# Mutating a minibinder against phloretin hydrolase

The target is phloretin hydrolase from Candidatus Lokiarchaeota.

Target sequence: MNKKKSNNETIDLIVEHELSRVSPEMIDWWWDHIDNSERYRLWHPKDHKSFEWEVSPESAKGHMGAIHRVVEIIEGRPTTLRIRWENPDSIPIKAEFNHKNAASVLNNKDNPISWILHEYQSIPNGTFLRSTFRLPAQVPNSFIEDLKKHNIEEIGYFTEFLPRLYEEER

Starting binder: MLTVDEEYGRIAVTVVADDPAEAKELAADELAANGFPRDLVEGSSLARARVRRDDPNGPPRYTLVMRDPNA

Here is the predicted structure of the unmutated complex.
Amino acid sequence: MNKKKSNNETIDLIVEHELSRVSPEMIDWWWDHIDNSERYRLWHPKDHKSFEWEVSPESAKGHMGAIHRVVEIIEGRPTTLRIRWENPDSIPIKAEFNHKNAASVLNNKDNPISWILHEYQSIPNGTFLRSTFRLPAQVPNSFIEDLKKHNIEEIGYFTEFLPRLYEEER
Amino acid sequence: MLTVDEEYGRIAVTVVADDPAEAKELAADELAANGFPRDLVEGSSLARARVRRDDPNGPPRYTLVMRDPNA
């Protein structure tokens, strides 16, 4: 069999975070409250530009199946992404933690091209969070380095804004 | 390596370390060397990235992100 090239091969970018003074409950709350561009920019002021629901959430399913259309900076360029909220139990990435949020990035035909899992649990002074991006193996290394930096920053920024915001609005 | 994002008031420190505790100590040293308080590491996030198919030939790299107190 040919082992050098496979169009079905994937790679995982895995970023593990220790988030001081942020609880899993604050992060759970956050996913339910990213519903406009101002909130989206709060999460990453430099890279996140706009947010809208393409397919709005259904209340009984906790955003599962909703699609948001966002503009964010990727490798220095404004890029429109269509991201579907997914059932964490039905994506190719197996979750290991009790708190989780899953998504897929969609192409123009509504087919997933990559998968995203954020999973997290409490630790003594905060939260341990693992982000997994399952990407086509062909993505350039420059895309991976950009995504790594973006994820480190956006998840890391939770320590700066989320505890205060949660206390003010919960 | 220490970088400052003046527009958004953030500092990132990337170090090579064997574990998170060493990473925090090295980041604190780097902060002090650049005129920032060492204790910024106490409220920071700490991250380590890997690619599953990559062969990690070097020691781990950690990045700490924190607010710039002068912003």

Every structure and outcome here reflects a computer model's view of the interface, not a laboratory measurement.

## Trial 1: L46S

Does the binder mutation L46S improve predicted binding, or is it a liability?

It's a liability. Serine keeps the backbone hydrogen bond to target E18 but loses leucine's packing against it. The salt bridge from binder K24 to E18 also goes, so leucine may help organize this patch. The starting design remains the baseline.

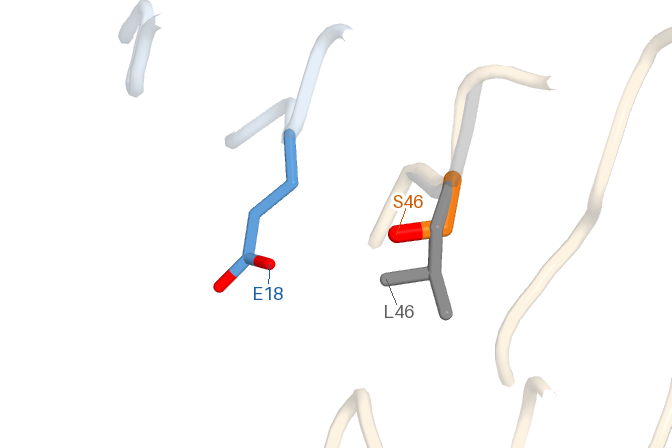
L46S beside target E18, with the old side chain gray, the new one orange and target residues blue. Dashes in these pictures mark polar contacts in a single prediction; a bond that most other predictions lack is treated as absent in the text.

## Trial 2: S45Y

What is the predicted effect of S45Y on binding?

Decline. Serine rests against target G156, while tyrosine also reaches H17, L19 and I152. However, binder E42 and S44 lose their hydrogen bonds to target S20, suggesting that the ring displaces its neighbors.

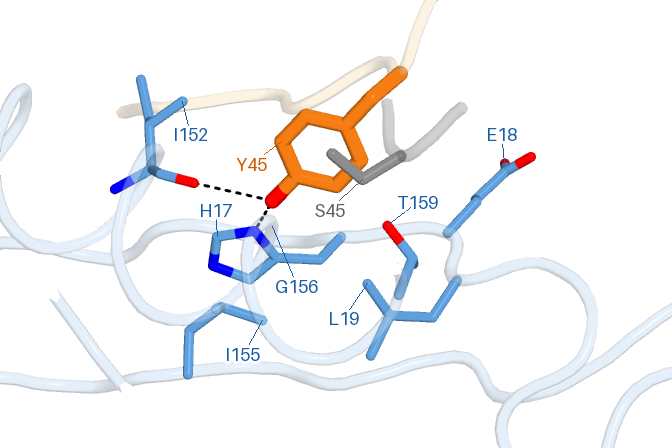
S45Y among target H17, L19, I152 and G156.

## Trial 3: Y8I, S44P, A49I

Is combining Y8I, S44P and A49I a gain or a loss for predicted binding?

Seemingly a large loss, with a different pose. Binder position 8 leaves target P45 and K46, and position 44 releases S20. I49 gives up alanine's contact with target V15 and takes a backbone bond to E16, hinting that the paired strands have slipped. No single mutation can be blamed.

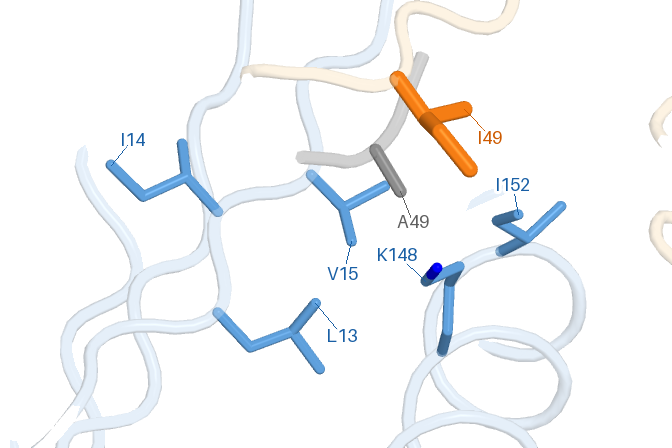
A49I near target V15 and K148.

## Trial 4: S45T, R52K, M66N

Do S45T, R52K and M66N together help or hurt modelled binding?

They hurt it badly. Binder T45 lies against target L19 and T159 instead of G156, K52 lacks arginine's salt bridge to D12, and N66 loses methionine's faint contact with E160. The hydrogen bonds to target S20 disappear too. The mutations' separate effects are unknown.

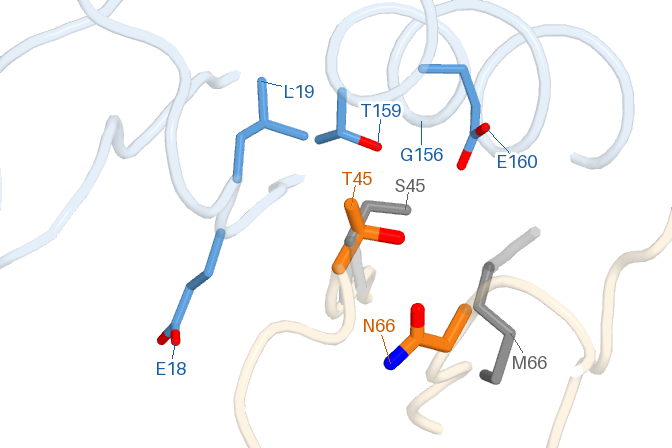
S45T and M66N with target L19, G156, T159 and E160.

## Trial 5: S45I

How would you sum up the computed effect of S45I?

A steep decline. Isoleucine adds target L19 and T159 to serine's contact with G156, but binder A47 parts from target H17 and binder V65 from target Y157. Glycine lets a partner approach closely, and a bulkier residue probably props the surfaces apart.

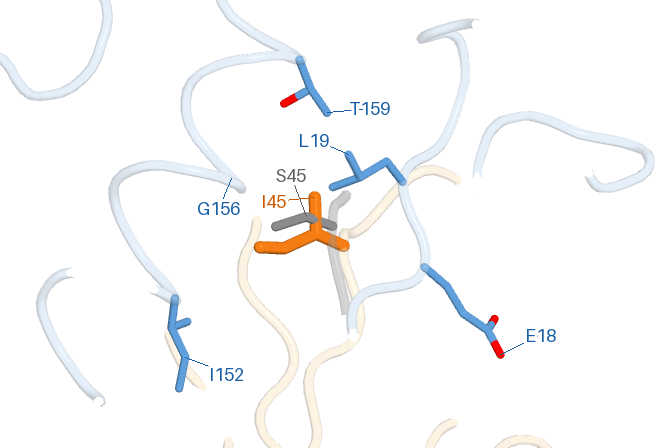
S45I near target L19, G156 and T159.

## Trial 6: R10K

Would you call R10K a gain or a loss for predicted binding?

Apparently a loss. Lysine preserves the salt bridge to target E160 and the contact with Y157, but no longer packs on P45 or E160. Arginine's broad, flat tip seems to offer something beyond charge.

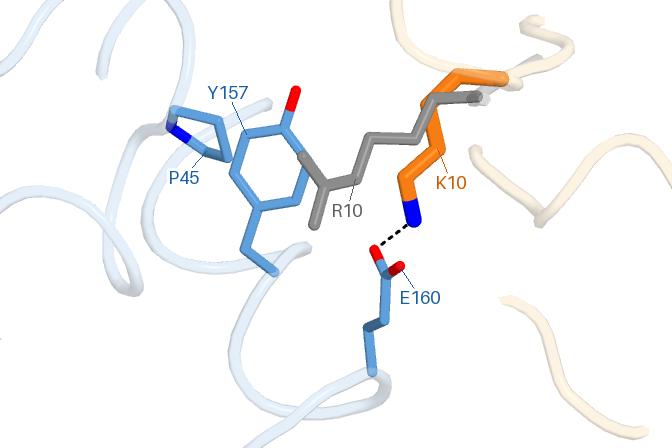
R10K with target P45, Y157 and E160.

## Trial 7: K24L, E42Q, L46F

Are K24L, E42Q and L46F expected to improve binding, or are they a liability?

They're a severe liability, and the model cannot place the binder reliably. In the baseline, binder K24 and L46 engage target E18, while E42 bonds to S20. Without a trustworthy pose, the cause stays open.

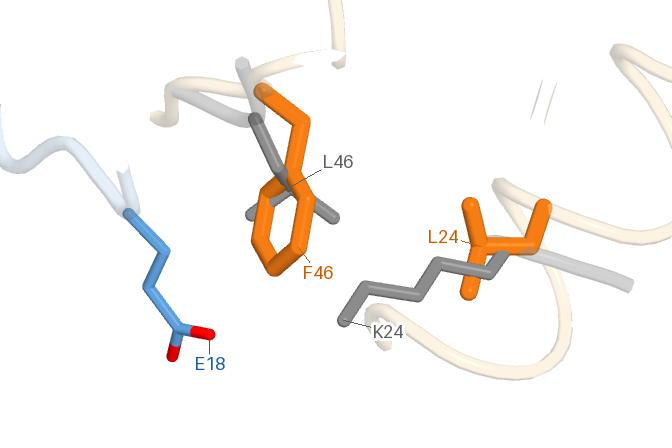
L46F and K24L near target E18.

## Trial 8: M66I

What word describes the predicted binding consequence of M66I?

Decline. Both side chains only graze target E160. Binder L46 stops packing on target E18, but the contacts offer no clear explanation.

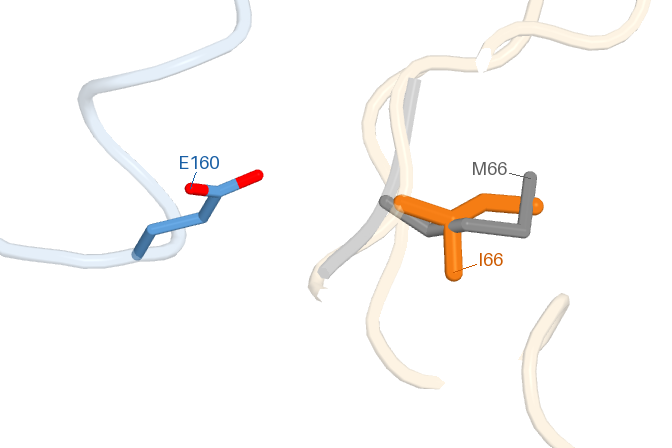
M66I near target E160.

## Trial 9: A12E

Does the model see A12E as a gain or a loss for binding?

Seemingly a gain, and it becomes the baseline. Alanine has no lasting target contact, whereas glutamate packs against target E153. The added reach may help, but like charges should repel and binder L46 loses its packing on target E18, so the contacts explain little.

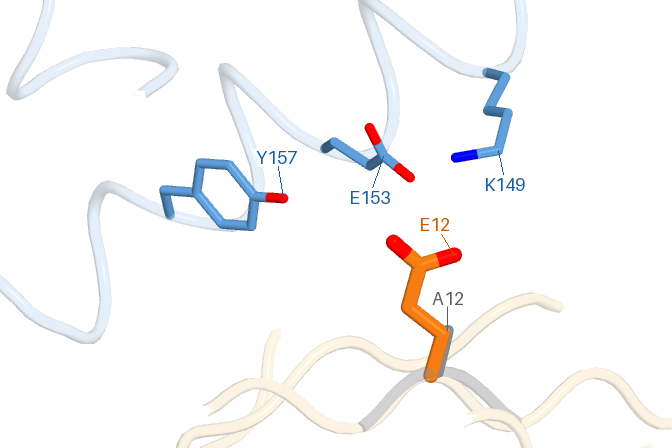
A12E near target K149, E153 and Y157.

## Trial 10: D5V, S44L, V51T

Do D5V, S44L and V51T improve predicted binding, or weaken it?

They weaken it greatly, and the pose shifts. Binder V5 cannot form aspartate's salt bridge to target K46, and L44 only brushes S20, where serine hydrogen-bonded. T51 sits closer to target I11 and L13 than valine does, but binder R10 loses packing on target Y157 and E160. Any of the mutations could contribute.

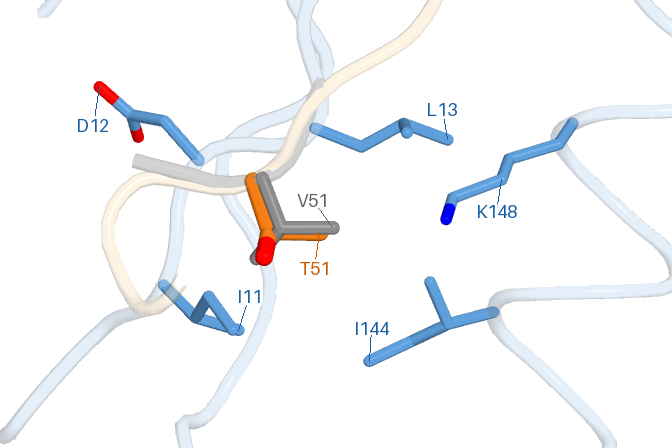
V51T near target I11, D12 and L13.

## Trial 11: S44P, S45R, L46I

Briefly, what do S44P, S45R and L46I do to modelled binding?

A sharp decline. Binder P44 still bonds to target S20, I46 keeps the backbone bond to E18, and R45 adds a hydrogen bond to G156's backbone. Yet binder P20 and K24 lose their hold on target E18. Crowding at position 45 is plausible, though not isolated here.

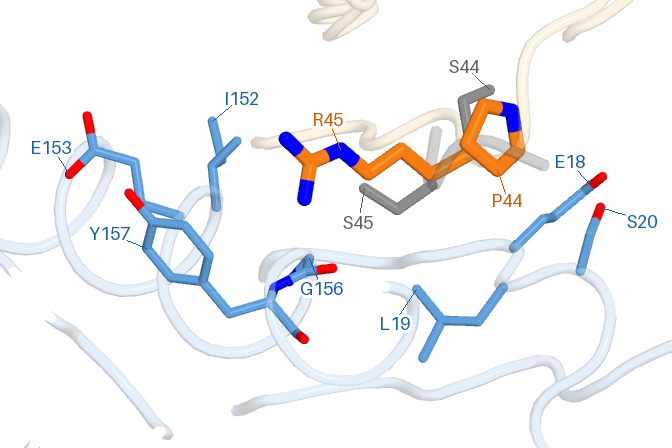
S45R and S44P near target E18, S20 and G156.

## Trial 12: P59R

Is P59R a gain or a loss for expected binding?

It looks like a loss. Neither residue makes lasting target contact from this binder loop, so the interface gives no explanation. Proline's rigidity may support the fold.

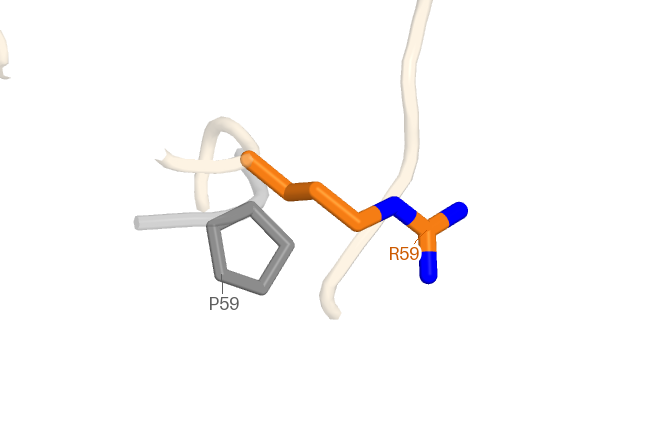
P59R, with no target residue close enough to draw.

## Trial 13: E42D

Does E42D improve computed binding, or is it a liability?

It's a major liability. Binder E42 has a backbone-mediated hydrogen bond with target S20, whereas D42 merely skims target N141. The charge is unchanged, so the shorter side chain may alter how this helix settles.

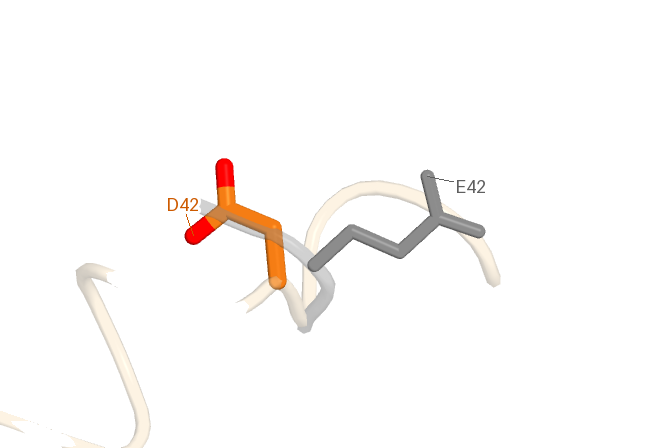
E42D with the old binder laid onto the new pose and no target residue close enough to draw.

## Trial 14: A47V

How is the predicted effect of A47V best summarized?

A large decline. Valine touches target H17 and I152, as alanine does. Binder R67 gains a salt bridge to target E160, but binder R10 loses its own, and binder E12 stops packing on target E153. The extra bulk probably pushes the binder out of position.

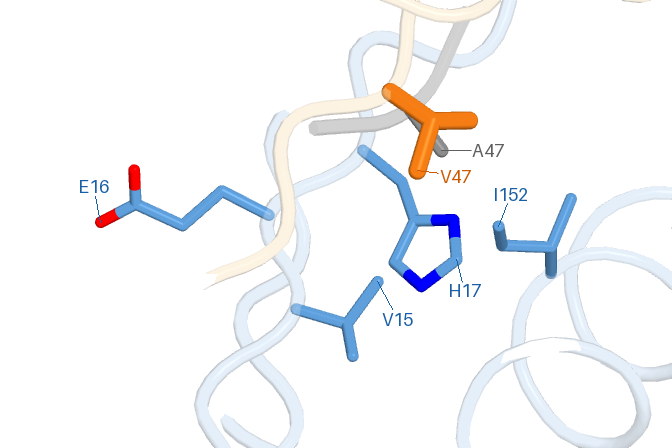
A47V beside target H17 and I152.

## Trial 15: L46N

Would you judge L46N a gain or a loss for modelled binding?

Seemingly a loss. The backbone bond to target E18 survives, but binder K24's salt bridge to it breaks, as with L46S. Leucine may act partly by positioning its neighbors, since it no longer packs on E18 in this baseline.

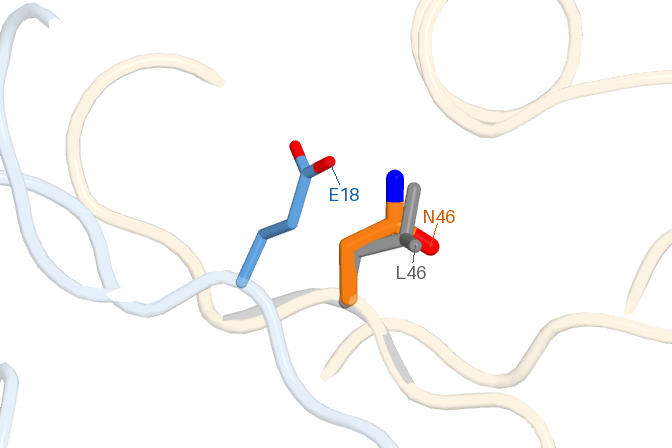
L46N beside target E18.

## Trial 16: A47L

Does A47L help predicted binding, or harm it?

It harms it greatly, leaving no dependable pose. Together with A47V, this suggests that alanine's niche against target H17 and I152 has little room to spare.

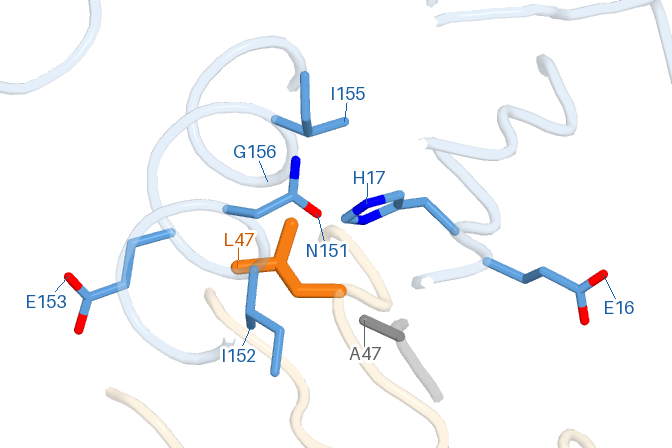
A47L laid onto the earlier design's pose, near target H17 and I152.

## Trial 17: R52G, R53D, V65P

What is the computed binding consequence of R52G, R53D and V65P?

Improvement, and all three enter the baseline. Binder G52 keeps the backbone bond to target D12, shedding both arginine's salt bridge and its proximity to positively charged R134. D53 drops arginine's contact with target I11, which binder V51 now packs against. P65 touches target I152 instead of Y157.

Binder E12 also gains a salt bridge to target K149, while the K24 and E42 links to target E18 and S20 lapse. Less charge repulsion may help, but no mutation can be credited alone.

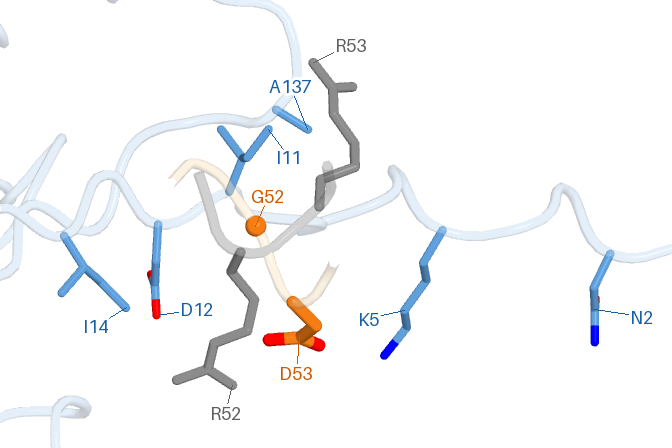
R52G and R53D near target I11, D12 and I14.

## Trial 18: P65I

Is P65I a gain or a loss for predicted binding?

Seemingly a gain, and it is kept. Proline touches only target I152, while isoleucine spans I152, E153 and Y157. It also suits a strand better, which may explain why binder K24 and E42 regain their links to target E18 and S20. Binder E12's salt bridge to target K149 is lost.

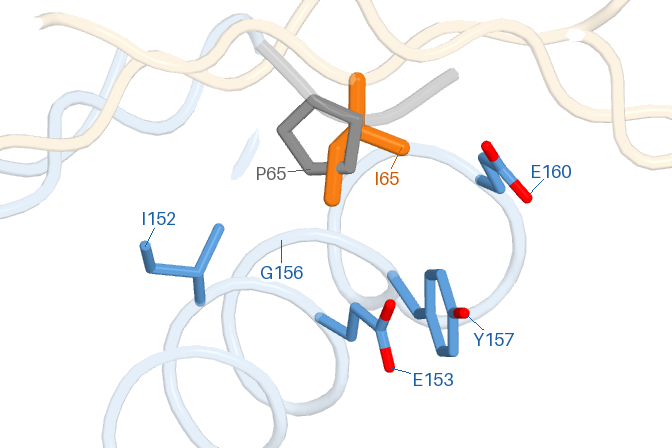
P65I against target I152, E153 and Y157.

## What does this target want from a binder?

The best design carries A12E, R52G, R53D and V65I relative to the start. It is predicted to bind much better, with a confidently modelled interface.

Final binder: MLTVDEEYGRIEVTVVADDPAEAKELAADELAANGFPRDLVEGSSLARARVGDDDPNGPPRYTLIMRDPNA

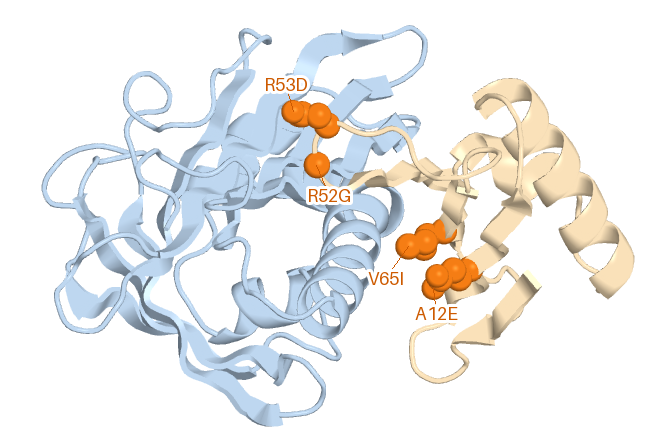
The final complex, with the target pale blue, the binder pale orange and side chains that differ from the start as orange spheres.

The predictions favor pairing with the target's strand: binder S44, L46, R48, R50 and G52 make backbone bonds to target S20, E18, E16, I14 and D12. Where this binder strand faces the target's helix, small side chains are preferred, namely serine at 45 against G156 and alanine at 47 against H17 and I152. Position 65 has room for more, with isoleucine beating proline.

Around this core, the models favor arginine at binder position 10 for target Y157 and E160, leucine at 46 and glutamate at 42. Glutamate at 12, proline at 59 and methionine at 66 are also preferred, for less clear reasons. Binder D5, K24 and R50 retain salt bridges to target K46, E18 and E16, though none is tested alone.

The predictions argue against bulk at 45 or 47, small polar residues at 46, and assuming that a swap is safe because it preserves charge. Extra contacts at one position can come at the expense of the wider fit.